Student: The target is a lipocalin family protein from Hymenobacter, or possibly one domain of it. Its sequence is: MYRTRTQAILLSCLLLTTLLSSCDPSSCGCAPPPAPHVTAAQLLHKWQQSELQIGTPSVVVRDNDIKNRYAIEFRTDGTYTQTLLADNSTYTGTWMLMEPDNRMLHLTDQKGDIQEYTIISVSDQTLVYSRPNKAGQQEYYSFKLVY

The starting design, a 63-residue minibinder, is: VKKLTKAEREEIKAEHRRIGKEMFALLNEEGQLPEPTDEGYSPEARALKREVERLYYRLKYSQ

A model of the two together, with the target as the first chain:
């Protein structure tokens, strides 16, 4: 698990994502399009990791090949439960969405350590969030909805 | 930027967790989700969220 704190926020502002992308290249000083809003309600499901993508050129690992593969459930009371699929061990904490752009996800564990992710996309079926690793490479965590 | 000692850092983490629990309890009581904005929160819930954010930024810039 985890120990990427303040550097992760600075790195997650970098442009591997499309958060600031759609400026018309003509010579205007245009604002980028508004990032899609993520709402807390969109996360209120159980999600099972289906893919981990690391680095450039990227290495993609799927399903049971993912080391430390987990499920995570977000609840209305602001808690989460993360379950490691290999041994069903569970880890609990609290979650919140942060500005800017409603895309910063904070997971605060029982020790008070904060894991910071950028939500890349969320739909009725999929969730993707990312963070840099210790080597500065972006890791993308992709999840599918658990019914 | 002044670095925090390990003991100071642990104190701030404990306070962040304590105030965060208070904030979540109040939000749940008020029927609110932990949204990115605080529009629609009571003044008390907004103040708790602001304090959670302050403590988070203090931890972030102390490393």
């Amino acid at each position: 698990m985890y120990r990427t704190r303040t550097q992760a926020i600075l790195l997650s502002c970098l442009l591997l994502t499309t958060l600031l992308s759609s400026c018309d290249p003509s010579s205007c000083g245009c604002a980028p399009p508004p990032a899609p809003h993520v709402t807390a309600a969109q996360l209120l499901h159980k999600w099972q990791q289906s893919e981990l993508q690391i680095g450039t050129p990227s290495v993609v690992v799927r399903d049971n090949d993912i080391k430390n593969r987990y499920a995570i459930e977000f609840r209305t009371d602001g808690t989460y439960t993360q379950t490691l699929l290999a041994d069903n061990s569970t880890y609990t904490g609290t979650w919140m969405l942060m500005e800017p752009d409603n895309r910063m996800l904070h997971l605060t564990d029982q020790k008070g350590d904060i894991q910071e992710y950028t939500i890349i996309s969320v739909s009725d079926q999929t969730l993707v969030y990312s963070r840099p690793n210790k080597a500065g490479q972006q890791e993308y965590y992709s999840f599918k909805l658990v019914y | 930027v002044k670095k925090l000692t390990k003991a100071e850092r642990e104190e701030i983490k404990a306070e962040h967790r304590r105030i965060g629990k208070e904030m979540f309890a109040l939000l749940n009581e008020e029927g609110q989700l932990p949204e990115p904005t605080d529009e629609g929160y009571s003044p008390e819930a907004r103040a708790l969220k602001r304090e959670v954010e302050r403590l988070y930024y203090r931890l972030k810039y102390s490393q």

Where does it sit?

Tutor: Its two helices and connecting loop lie against target strands bearing Trp95, Met96, Met98 and Ile114, reaching nearby loops and a helix at Ala40. All structures and outcomes here are computed, and none is confirmed by experiment.

Student: What does Lys13→Tyr do in the binder's first helix?

Tutor: It is disfavored by the calculation. Lys13 rests against the target's Gly112 and forms a salt bridge with Asp113. Tyrosine lacks the charge for that pairing, which may explain why the variant has no reliable placement.

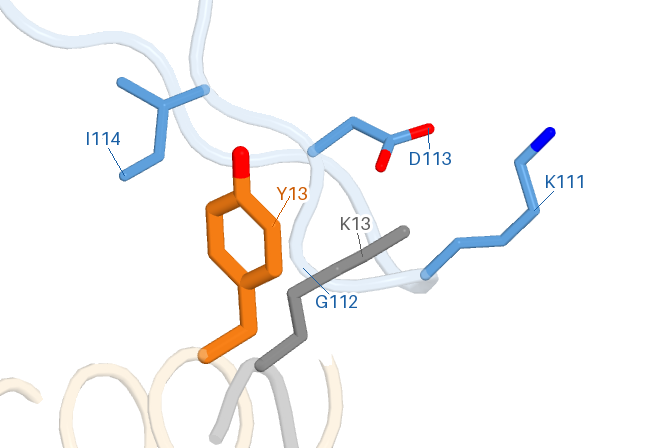
Lys13→Tyr near target Gly112 and Asp113, with the old side chain gray, the new one orange and target residues blue. Here and below, any dashes link polar atoms that lie close in one sampled model; a bond that most other predictions lack is treated as absent in the text.

Student: And Glu53→Phe + Tyr61→Thr, in the second helix?

Tutor: The modelled interface is about as good as before. Glu53 touches target Met98, while phenylalanine also reaches Met96, without net benefit in this pair. Neither residue at 61 steadily contacts the target.

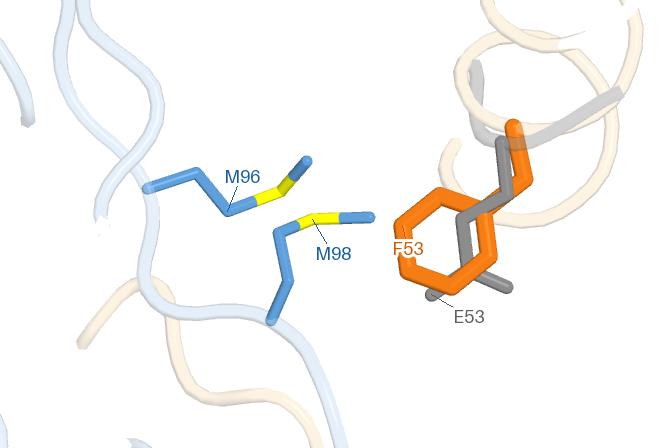
Glu53→Phe beside target Met96 and Met98.

Student: What about Lys13→Arg + Leu33→Met?

Tutor: The pair is computed to be unfavorable, and its pose is uncertain. Loop residue Leu33 nestles against the target's Ala40, Ala41, Leu44 and Thr76. Methionine stays hydrophobic and arginine stays positive, so shape may matter, but either substitution could be responsible.

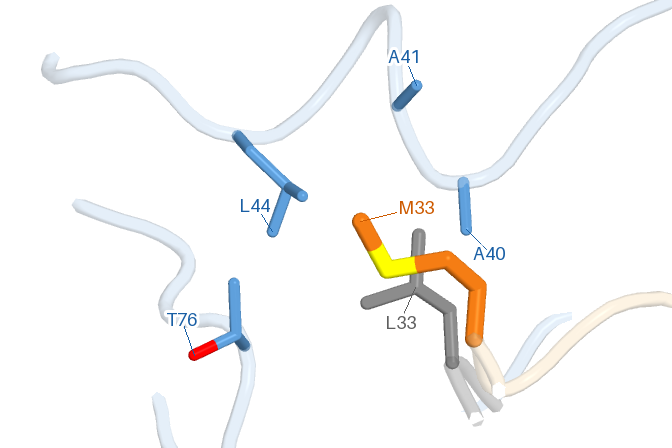
Leu33→Met with target Ala40, Ala41, Leu44 and Thr76.

Student: How does Glu35→Lys fare in the loop?

Tutor: The modelled interface deteriorates. Glu35 hydrogen-bonds to the backbone of target Ala40. Lysine reverses the charge and cannot accept a hydrogen bond, a possible reason that no dependable pose emerges.

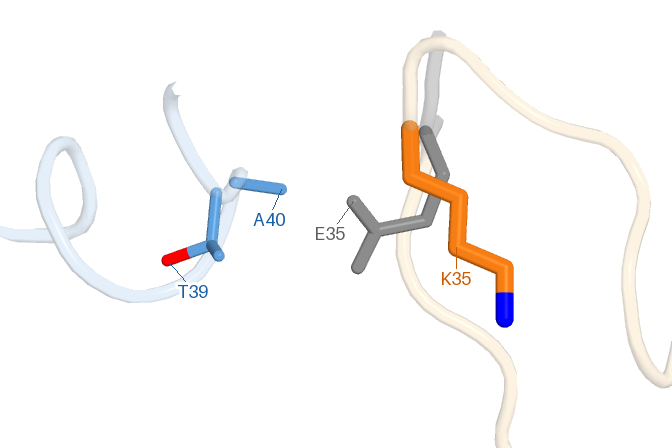
Glu35→Lys near target Thr39 and Ala40.

Student: And Glu35→Asp + Tyr56→Trp?

Tutor: The calculation is essentially indifferent. Aspartate keeps the bond to Ala40 and adds one to target Asn102. In the second helix, tryptophan retains Tyr56's packing against the target's His106, Ile114 and Glu116, but loses the Met98 contact and the hydrogen bond to Glu116. Gains and losses may cancel.

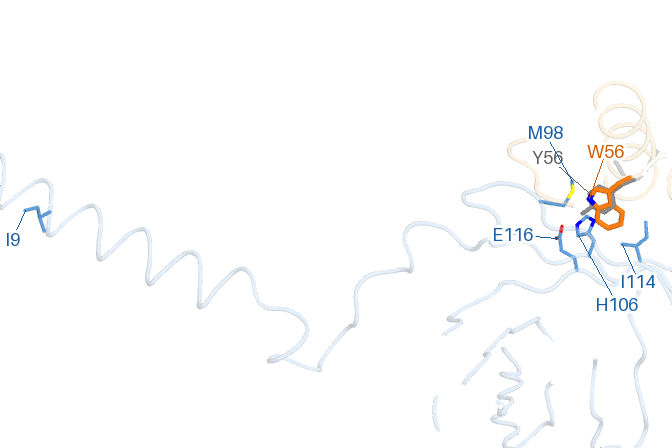
Tyr56→Trp among target Met98, His106, Ile114 and Glu116.

Student: What happens with Glu35→Leu?

Tutor: This variant is disfavored by the calculation and cannot be placed with confidence. Leucine's side chain cannot hydrogen-bond to Ala40. Taken with lysine and aspartate, it suggests that this position suits an acidic group.

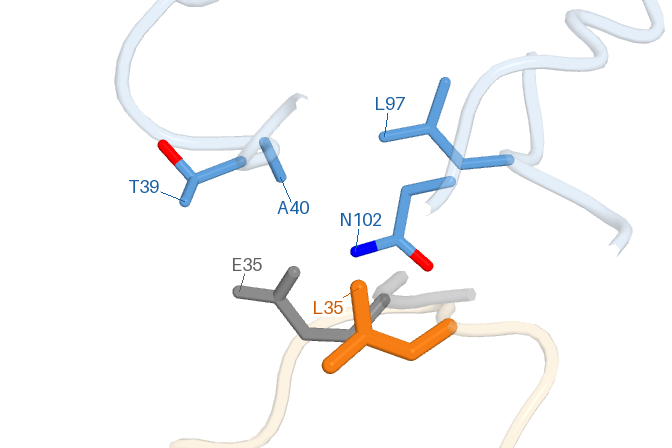
Glu35→Leu near target Ala40, Leu97 and Asn102.

Student: And next door, Pro34→Phe?

Tutor: It is computed to be unfavorable. Pro34 lies against target Trp95, whereas the variant finds no convincing pose. Proline restricts the backbone, so replacing it may loosen the loop, and the larger ring may also crowd the site.

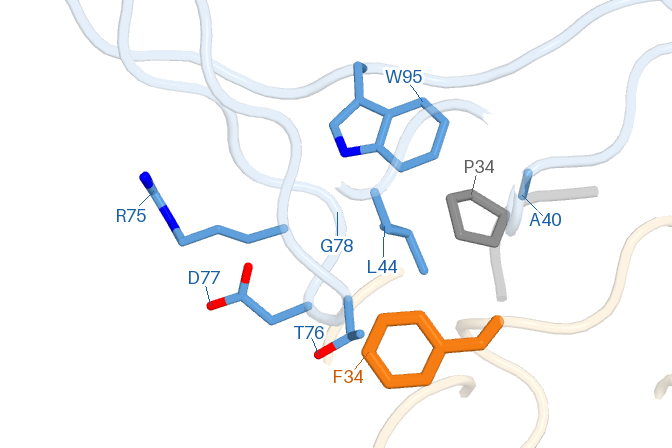
Pro34→Phe laid onto the baseline's pose, near target Leu44, Thr76 and Trp95.

Student: What does Asn28→Ala + Glu53→Tyr do?

Tutor: The modelled interface improves greatly, and this becomes the baseline. Tyr53 spreads over target Met96 and Met98, good partners for an aromatic ring, and hydrogen-bonds to the Glu99 backbone. In the first helix, Asn28 only grazes target Thr76 and Asp77, and alanine makes no steady contact, though it may stabilize the helix. Neither substitution can be credited alone.

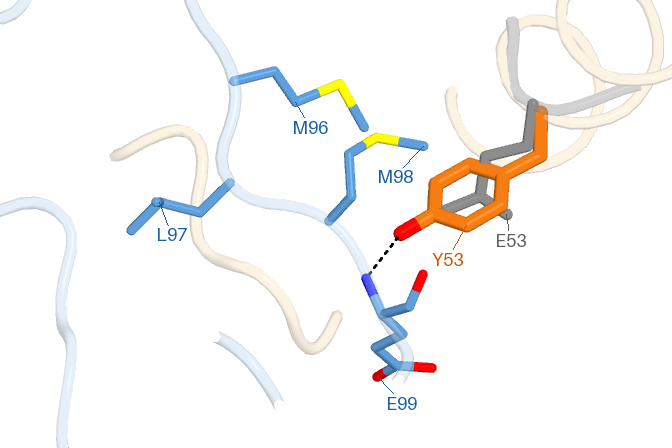
Glu53→Tyr beside target Met96, Met98 and Glu99.

Student: From there, what about Lys13→His?

Tutor: It is strongly disfavored by the calculation, with no trustworthy pose. In this baseline, Lys13 bonds to the backbone of target Lys111 as well as pairing with Asp113. Histidine is shorter and mostly neutral, so it probably replaces neither interaction.

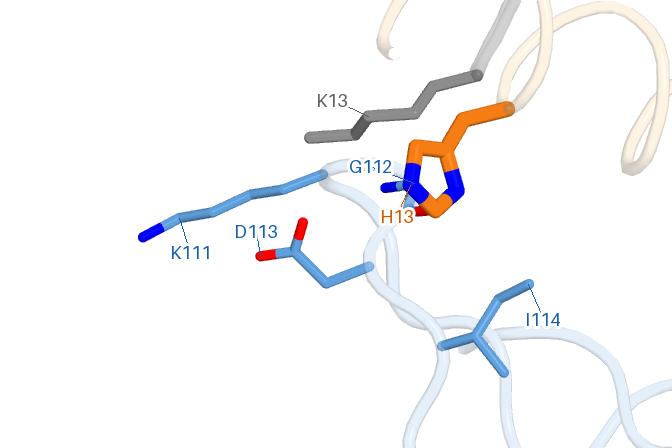
Lys13→His near target Lys111, Gly112 and Asp113.

Student: And Thr37→Asn, in the loop?

Tutor: It is computed to be favorable and is carried forward. Thr37 brushes target Glu99 and Asn102, while asparagine has no steady contact. Elsewhere, Glu35 trades its bond to Ala40 for one to Asn102, Pro36 reaches Met98, and Ala28 meets Asp77. Binder Lys49 leaves Met96, and Tyr53 loses its bond to Glu99. The loop may settle differently, but these contacts give no clear explanation.

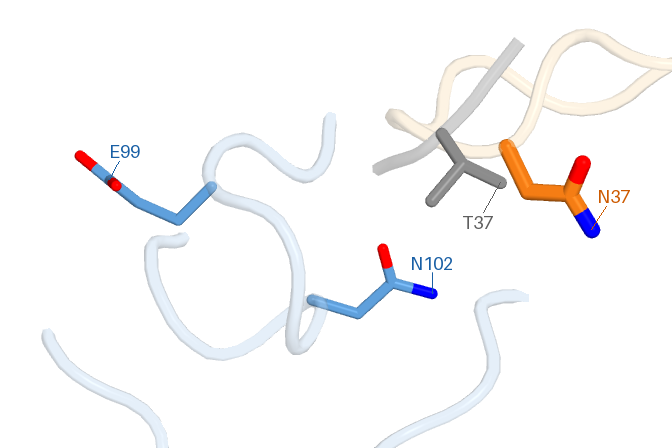
Thr37→Asn near target Glu99 and Asn102.

Student: How does Lys13→Arg + Pro34→Val fare?

Tutor: The modelled interface deteriorates sharply, leaving the pose unresolved. Baseline Pro34 sits against Trp95 and Met96 and shares a backbone hydrogen bond with target Leu97. Valine may unsettle that geometry, or arginine may meet Asp113 less well than lysine. This pair cannot separate the two.

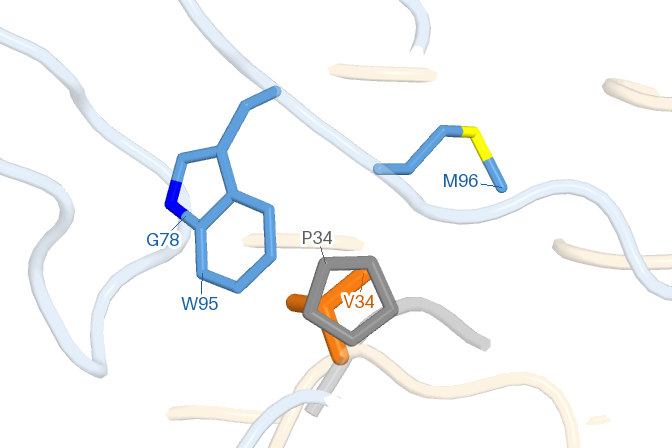
Pro34→Val beside target Gly78, Trp95 and Met96.

Student: What about Phe24→Asn, in the first helix?

Tutor: The calculation favors it, so it joins the baseline. Phe24 covers the target's Gly78, Thr94, Trp95 and Met96. Asparagine gives up that packing and hydrogen-bonds to the Gly78 backbone, while Lys13 gains packing against Asp113. Perhaps the ring is too bulky for this spot.

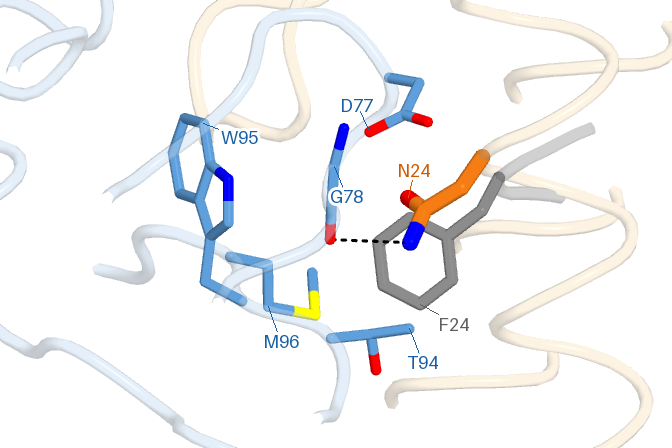
Phe24→Asn near target Gly78, Thr94, Trp95 and Met96.

Student: And His16→Tyr, in the same helix?

Tutor: That is computed to be unfavorable. His16 leans on target Ile114. Tyrosine adds Thr108, but Asn24 loses its bond to Gly78. The larger ring may shift the helix, so broader contact is not necessarily better.

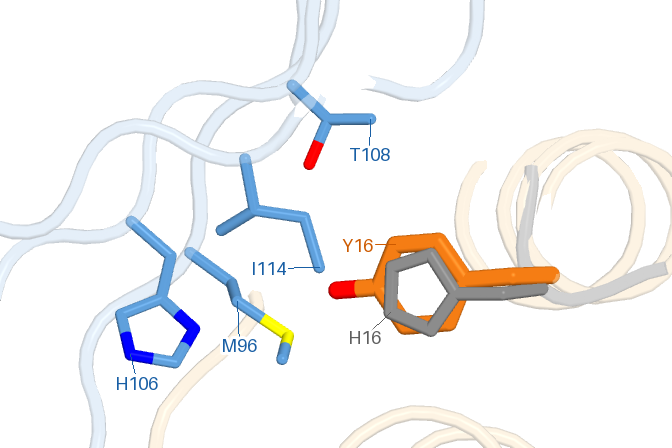
His16→Tyr beside target Thr108 and Ile114.

Student: What does Lys21→Met do?

Tutor: The calculation shows little difference, and the baseline stays. Both side chains merely skim target Thr94 from the first helix, so the lost charge probably matters little, although Asn24 gains packing against Gly78.

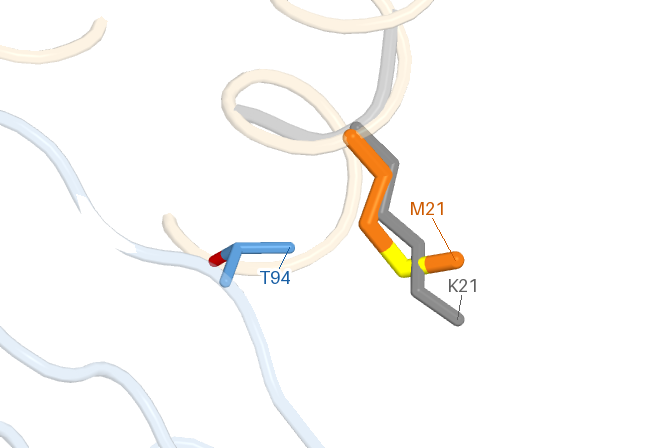
Lys21→Met near target Thr94.

Student: And Leu33→Gly + Val52→Ile?

Tutor: This pair is heavily disfavored by the calculation and has no credible pose. Glycine removes the side chain resting on Ala40, Leu44 and Thr76 and makes the loop more flexible. Isoleucine adds bulk where Val52, in the second helix, meets Met96. Either could contribute.

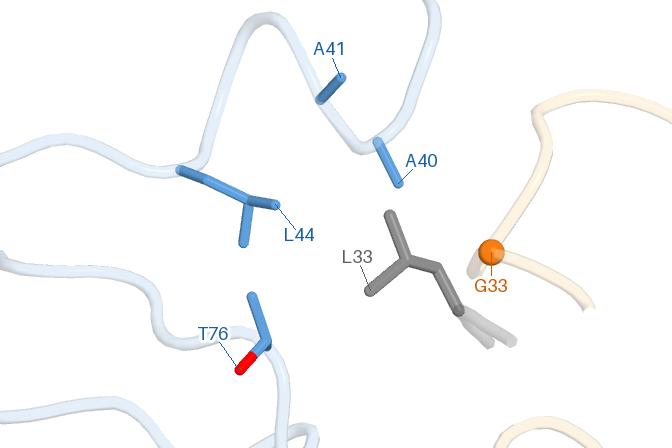
Leu33→Gly with target Ala40, Leu44 and Thr76.

Student: What about Asn24→Leu?

Tutor: The modelled interface holds roughly level, so asparagine stays. Leucine replaces the hydrogen bond to Gly78 with packing against Gly78 and Thr94. That bond therefore seems dispensable, and being smaller than phenylalanine may matter more than polarity.

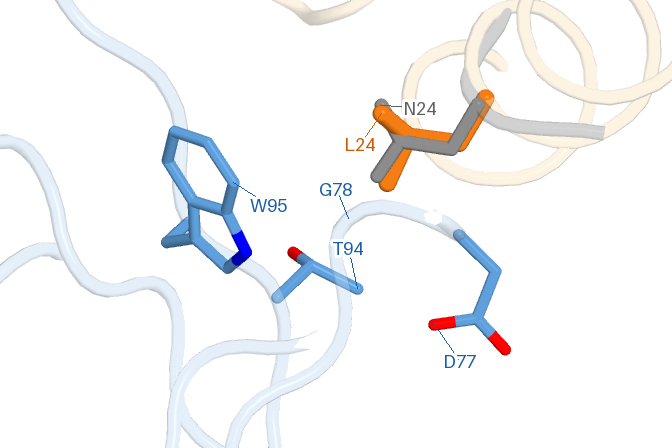
Asn24→Leu near target Gly78 and Thr94.

Student: And Gln32→Arg, in the loop?

Tutor: It is computed to be about neutral and is not kept. Both residues hardly reach target Thr76, and the new charge has no evident partner.

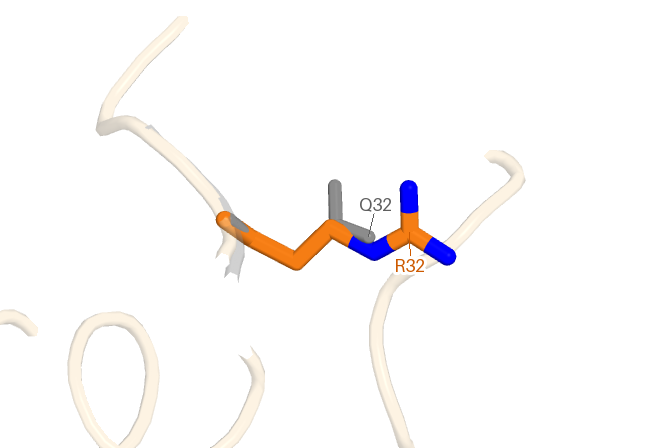
Gln32→Arg, with no target residue close enough to be drawn.

Student: Which design is best overall?

Tutor: The one carrying Phe24→Asn + Asn28→Ala + Thr37→Asn + Glu53→Tyr. Its modelled interface is confidently placed and greatly improved over the start. Its sequence is: VKKLTKAEREEIKAEHRRIGKEMNALLAEEGQLPEPNDEGYSPEARALKREVYRLYYRLKYSQ

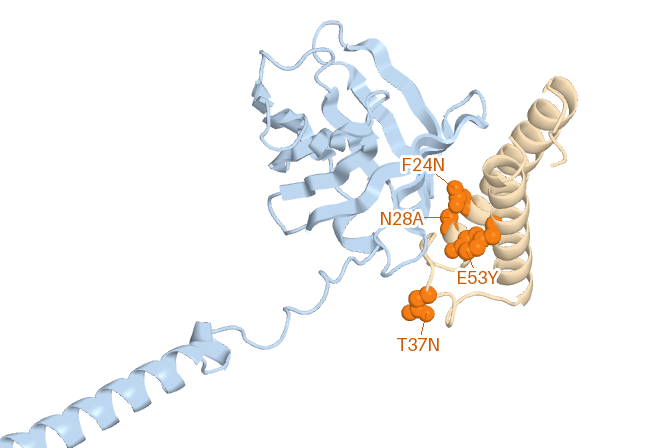
The whole final complex, with the target pale blue, the binder pale orange and side chains that differ from the start as orange spheres.

Student: So what does this target want from a binder?

Tutor: The predictions favor hydrophobic cover over the target's Met96 and Met98, supplied by binder Met23, Val52, Tyr53 and Tyr56, with Tyr56 also bonding to Glu116. Tyr53 arrives together with Ala28, so they are best kept as a pair.

In the first helix, they favor lysine at 13 facing target Asp113, histidine over tyrosine at 16 beside Ile114, and a medium-sized residue at 24 near Gly78. Arg17, never varied, bonds to the backbone of target Gln110.

In the loop, they favor proline at 34 against Trp95, an acidic residue at 35 near Ala40 and Asn102, and asparagine at 37. Pro36 rests on Leu97 and Met98. Leu33, against Leu44, looks worth keeping, though it is only replaced in pairs. Positions 21 and 32 appear tolerant.

The calculations argue against tyrosine or histidine at 13, phenylalanine at 24 or 34, and lysine or leucine at 35. Arginine at 13 is also suspect, although no variant isolates it.